A helical minibinder against the large subunit of ribonucleoside-diphosphate reductase

The site on the large subunit of ribonucleoside-diphosphate reductase posed a problem of fit. Its helices presented mostly alanine, threonine and other small side chains, with polar and charged groups around the margins. An 81-residue minibinder had to cover this low relief while accommodating the groups that needed water or a hydrogen-bond partner. All structures and effects described here came from computational prediction, and none was measured.

Target sequence: MEEVHIDKITSRIKKLCYGLNMDFVDPVSITLKVISGIYSGVTTVELDNLAAETAATMTTDHPDYAVLAARLAISNLHKETKKQFSVM

Starting binder sequence: SNDDDDDDDEDDEERMLKAIREAIVEIKDYIDEYPEYLKLFQFVLKAFLIGLEKMGGDSDEARELRSEIEFLLRRIKRKLQ

Predicted starting complex, target first:
Amino acid sequence: MEEVHIDKITSRIKKLCYGLNMDFVDPVSITLKVISGIYSGVTTVELDNLAAETAATMTTDHPDYAVLAARLAISNLHKETKKQFSVM
Amino acid sequence: SNDDDDDDDEDDEERMLKAIREAIVEIKDYIDEYPEYLKLFQFVLKAFLIGLEKMGGDSDEARELRSEIEFLLRRIKRKLQ
């Protein structure tokens, strides 16, 4: 049903950049790296996890990426659909 | 507020420590409740250690934070296997 869209991924990352230095944190760069590793049928939850992992690897480039990675990882836990594979 | 002493150009290290500390507090609350996220937490925590090594300095706070991350990583490893 839902398809992977670069705009959706980037927008979700941008929402989690509050308080970060946007001169160094680049949501588009994270999105492009995530997209290079995805396959047909990937879910939005899997994309958010890949985004968190991608941001985590960029921590050595700037510390704010570590904050972003943690926020990405945690944001999926607050979503109502990812409590337990209950649906699919 | 009237604390303008020796804290000149260490904002980068303190920003890293504060951000990672906040993230650790969030992650440790979920380690026991969300086992499907353990590998993600493990990956992220390992990246935090690398960032601390590169940019976190050698303060007592940095060493405390690294020790806490290593403790959490051991807990995650036991839960994964």

Each trial edited the incumbent, the best binder so far, and was judged against it.

The first trial, Lys54Asn, changed a lysine on the binder's second helix that lay against target Thr60. The edit was predicted to hurt binding. Asparagine only grazed the threonine, probably because it lacked the reach of lysine's hydrocarbon stem.

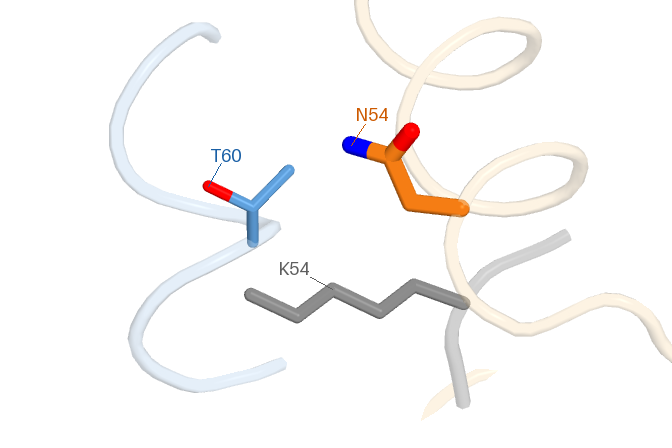
Lys54Asn beside target Thr60, with the old side chain in gray, the new one in orange and target residues in blue. Throughout, dashed lines are the polar contacts of just the one model drawn; a bond that most other predictions lack is treated as absent in the text.

Phe48Lys, on the same helix, replaced a ring resting on target Ala66 and Ala70. The mutant looked like a large step backward in the prediction. No reliable bound arrangement emerged, plausibly because these alanines offered nothing to compensate a buried charge.

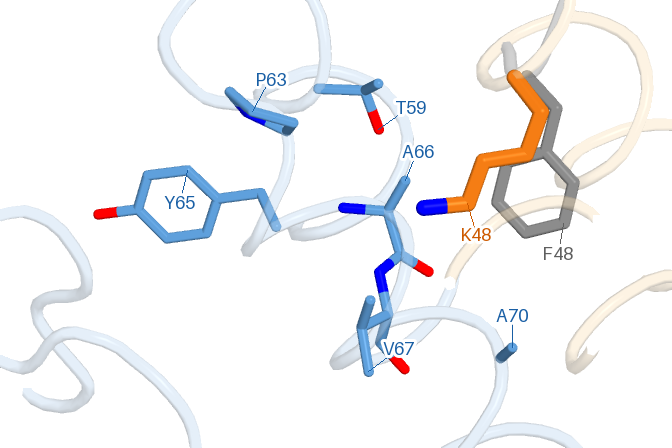
Phe48Lys, superimposed on the earlier pose, near target Ala66, Val67 and Ala70.

Tyr30Gln altered a first-helix residue that touched target Leu77. With glutamine in place, predicted affinity held. The leucine contact survived and binder Glu26 gained a hydrogen bond to target His78, so the ring seemed dispensable. With no clear gain, the tyrosine stayed.

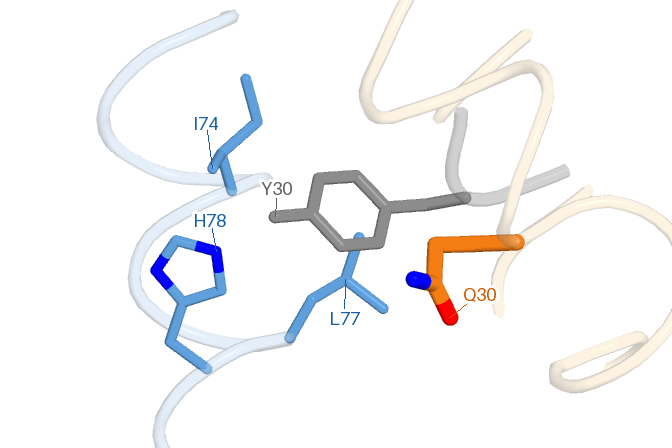
Tyr30Gln with target Ile74, Leu77 and His78.

Lys54Pro returned to the lysine beside target Thr60. This edit hurt computed binding. Proline made no lasting contact, and binder Leu40 lost touch with target Glu53. Short reach was again a likely cause, perhaps compounded by proline's tendency to disrupt helices.

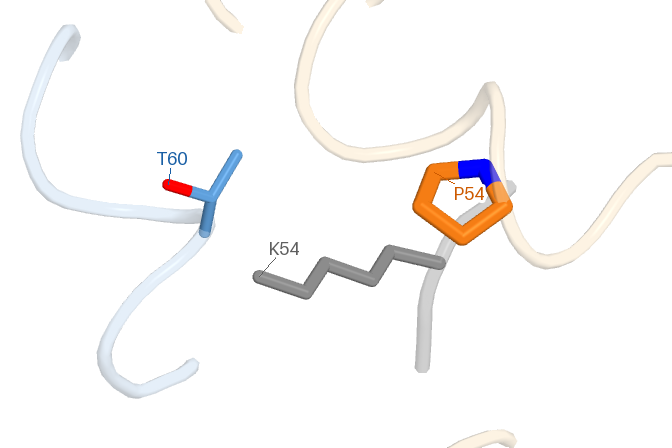
Lys54Pro beside target Thr60.

Phe41Ser removed a second-helix ring that met target Leu77. The modelled mutant was a major setback. Serine had no stable partner, the binder shifted, and its Tyr34 also parted from Leu77. The phenylalanine had apparently helped seat this end of the interface through hydrophobic contact.

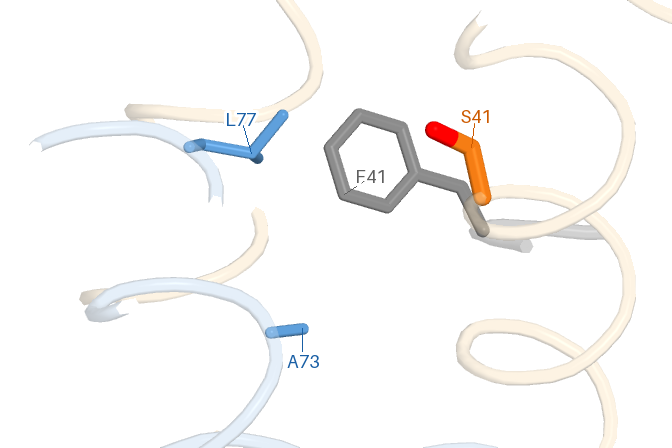
Phe41Ser with target Ala73 and Leu77.

Tyr37Gln changed a second-helix residue lying against target Asn76 and Leu77. Predicted affinity rose, and the variant became the incumbent. Glutamine kept the leucine contact and formed a hydrogen bond to the backbone of target Ala73, while binder Phe41 reached target Ile74. The flexible amide probably suited this partly polar edge, although binder Glu26 and Lys54 lost contacts.

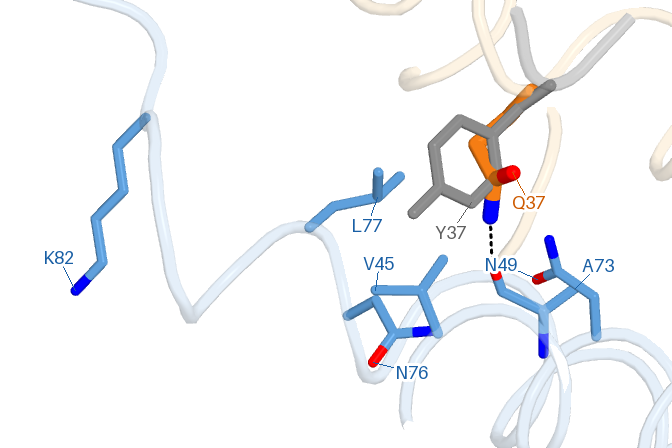
Tyr37Gln with target Asn49, Ala73, Asn76 and Leu77.

Leu40Tyr enlarged a second-helix residue nestled among target Asn49, Ala52, Glu53 and Ala73. The edit severely hurt predicted binding. The complex could not be modelled with confidence, which suggested that a long, rigid phenol did not fit the space leucine had occupied.

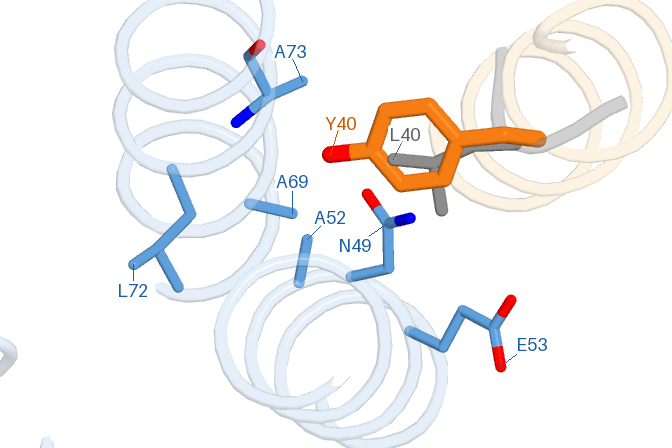
Leu40Tyr among target Asn49, Ala52, Glu53 and Ala73.

Phe48Leu replaced the ring that, in the incumbent, touched target Ala66. This mutant looked like an improvement in the model and was carried forward alongside Gln37. Leucine retained the contact as the binder shifted. Binder Arg15 gained a salt bridge to target Asp64 and a hydrogen bond to the backbone of target Gly19, and binder Ala19 moved from target Pro63 to Val67. Taken with the lysine result, this suggested that the position needed a nonpolar group, with a smaller one allowing better seating.

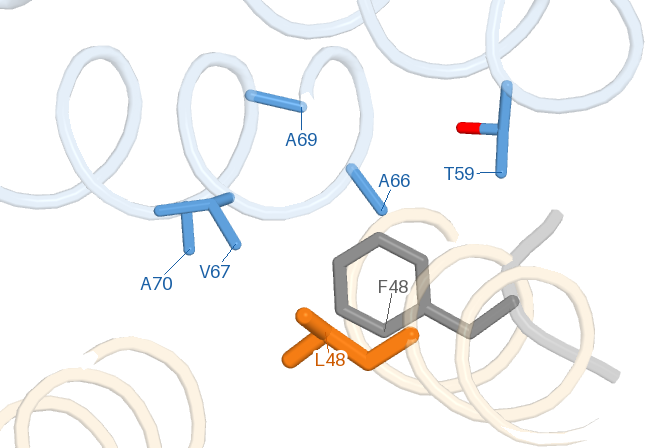
Phe48Leu with target Ala66, Val67 and Ala70.

Met16Phe changed a first-helix residue resting on target Pro63. With the ring installed, expected affinity stayed level, and the incumbent stood. Phenylalanine reached target Val67 as well, but binder Lys54 lost a hydrogen bond to the backbone of target Thr60. Gain and loss may have cancelled.

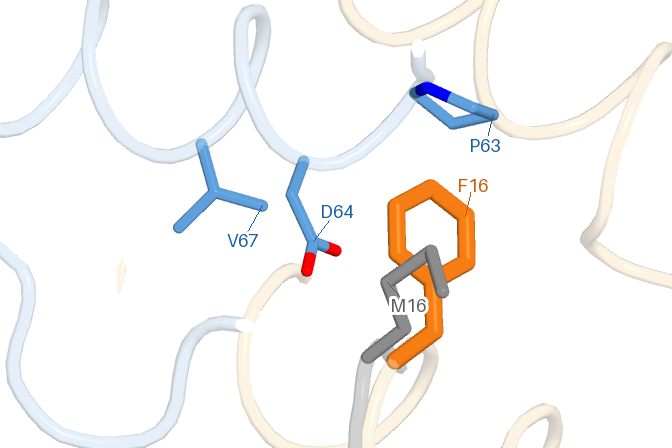
Met16Phe with target Pro63, Asp64 and Val67.

Asp12Glu lengthened a first-helix residue that had no persistent contact with the target. The edit helped computed binding and joined Gln37 and Leu48 in a new incumbent. Glutamate formed a hydrogen bond to target Asn21. The extra methylene presumably supplied the necessary reach, and the bond apparently outweighed any repulsion from nearby target Asp64.

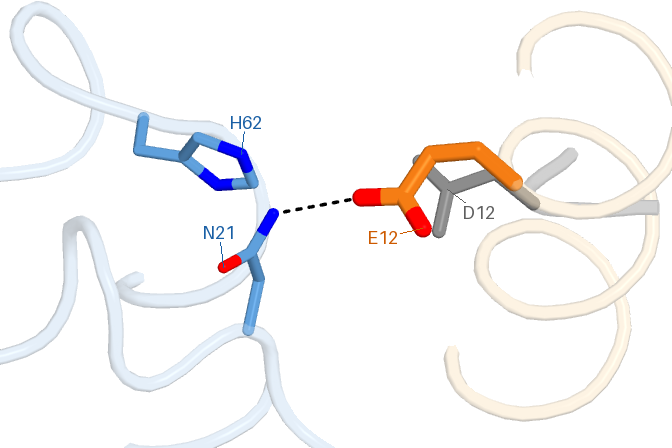
Asp12Glu with target Asn21 and His62.

Ile50Ser shortened a second-helix side chain that touched target Thr59. The mutant looked like a wash in the prediction and was set aside. Serine hardly reached the threonine, while binder Lys54 picked up target Pro63. The isoleucine contact seemed to be worth little, or was easily offset.

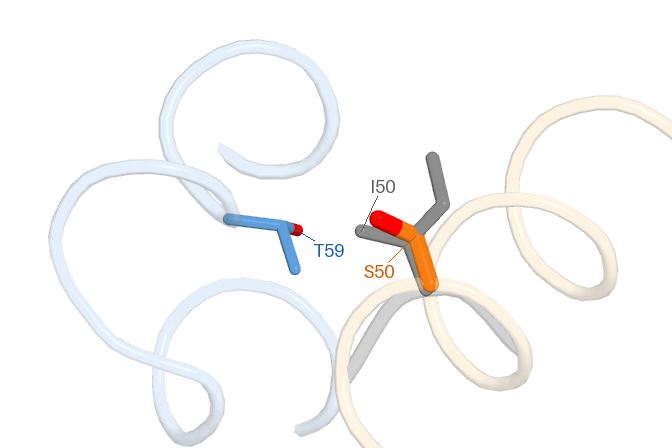
Ile50Ser beside target Thr59.

Tyr34Trp altered a binder loop residue that leaned on target Leu77 and made a hydrogen bond to the backbone of target His78. With tryptophan there, predicted affinity fell. The indole kept the leucine contact but not the hydrogen bond, and binder Leu40 lost target Glu53. Extra ring surface was probably a poor substitute for a well-placed hydroxyl.

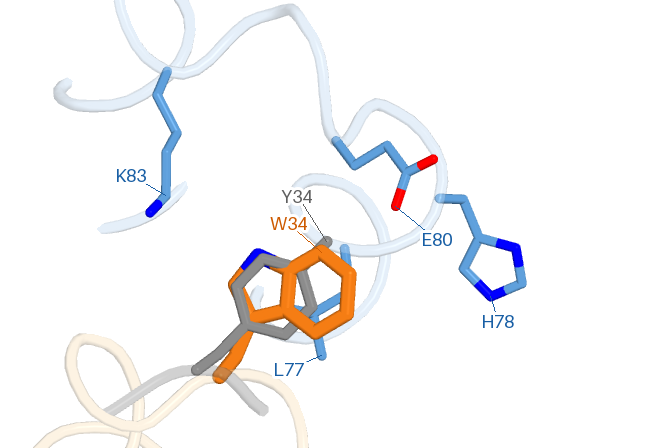
Tyr34Trp with target Leu77 and His78.

Ala19Asn enlarged a first-helix residue facing target Val67. The edit neither helped nor hurt modelled binding, so alanine remained. Asparagine preserved the contact and added a hydrogen bond to the backbone of target Gly19. That bond may only have repaid the cost of stripping water from the amide.

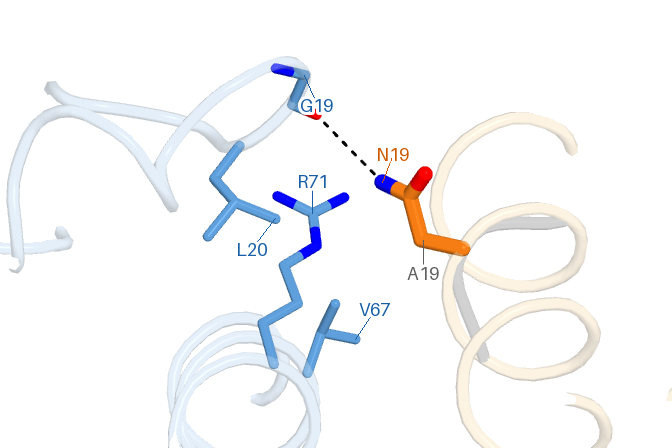
Ala19Asn with target Gly19, Leu20, Val67 and Arg71.

Lys54Met replaced a lysine that now both touched target Thr60 and formed a hydrogen bond to its backbone. The mutant appeared equivalent in the calculation and was not retained. Methionine gave up the bond but spread across target Thr59, Thr60, His62 and Pro63. Together with the earlier asparagine and proline results, this implied that length mattered more than charge.

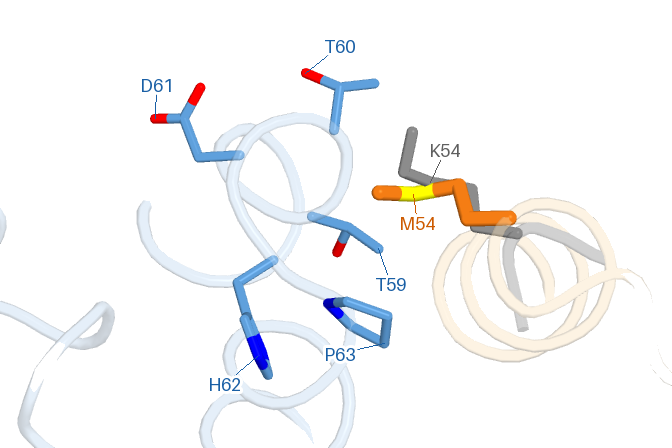
Lys54Met with target Thr59, Thr60, His62 and Pro63.

Ile50Gln revisited the isoleucine against target Thr59. Predicted affinity held with glutamine, leaving the incumbent in place. The threonine contact persisted, and binder Lys54 again reached target Pro63. Tolerance of both serine and glutamine suggested an undemanding position.

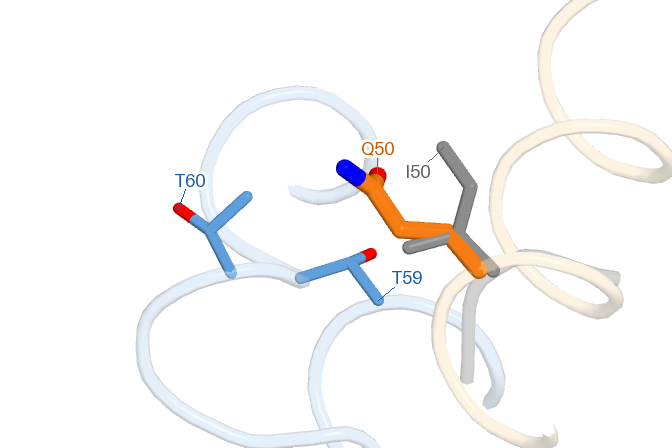
Ile50Gln with target Thr59 and Thr60.

Arg15Tyr changed the first-helix arginine that formed a salt bridge with target Asp64. The edit was computed to hurt binding. Tyrosine touched target Gly19 and made hydrogen bonds to target Arg71 and the backbone of target Tyr18. However, the salt bridge vanished, as did the bond from binder Glu12 to target Asn21, and the new contacts apparently could not make up for them.

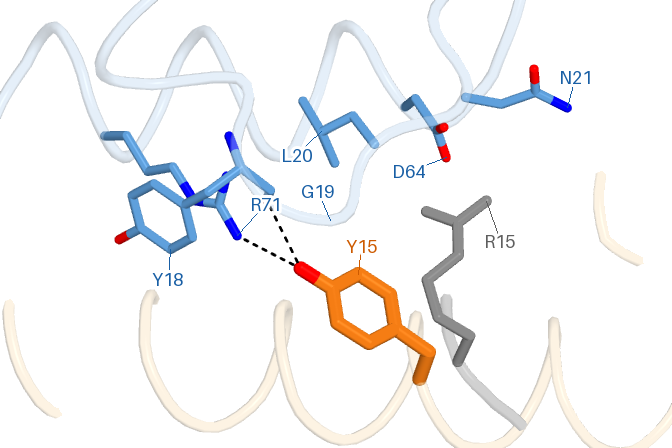
Arg15Tyr with target Tyr18, Gly19, Asn21, Asp64 and Arg71.

Met55Ile changed a second-helix residue resting on target Pro63. The modelled mutant looked neither better nor worse and was not adopted. Isoleucine met the same proline, so either nonpolar shape seemed adequate.

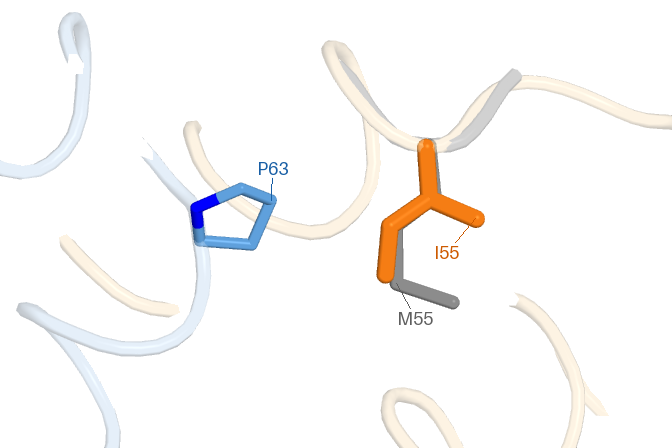
Met55Ile beside target Pro63.

The best design was therefore Asp12Glu+Tyr37Gln+Phe48Leu. It was predicted to bind far better than the starting binder, and its interface was modelled with confidence.

Final binder sequence: SNDDDDDDDEDEEERMLKAIREAIVEIKDYIDEYPEQLKLFQFVLKALLIGLEKMGGDSDEARELRSEIEFLLRRIKRKLQ

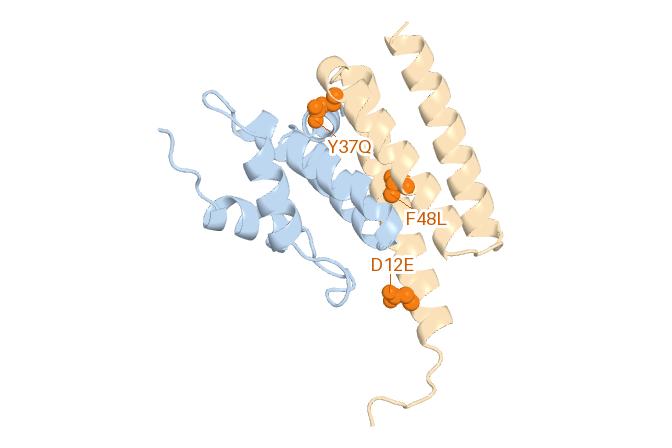
The final complex, with the target in pale blue, the binder in pale orange and the side chains of Asp12Glu+Tyr37Gln+Phe48Leu as orange spheres.

The predictions favored a closely fitted nonpolar core on the binder's second helix: leucine at 40 beside target Ala52 and Ala73, phenylalanine at 41 against target Ala73, Ile74 and Leu77, and leucine at 48 over target Ala66 and Val67. Binder Phe43, Val44 and Ala47 also lined this surface but were never varied. The largest predicted losses came from extra bulk at 40, a small polar group at 41 and a charge at 48.

Around that core, the predictions favored polar groups with suitable reach. At one end, binder Glu12 met target Asn21 and binder Arg15 paired with target Asp64. At the other, binder Tyr34 bonded to the backbone of target His78, and binder Gln37 to target Asn49 and the backbone of Ala73. Position 54 did best with a long side chain near target Thr60, while binder positions 16, 19, 30, 50 and 55 tolerated the replacements tried. The models argued against shortening residue 54, and against trading the salt bridge at 15 or the hydroxyl at 34 for more aromatic surface.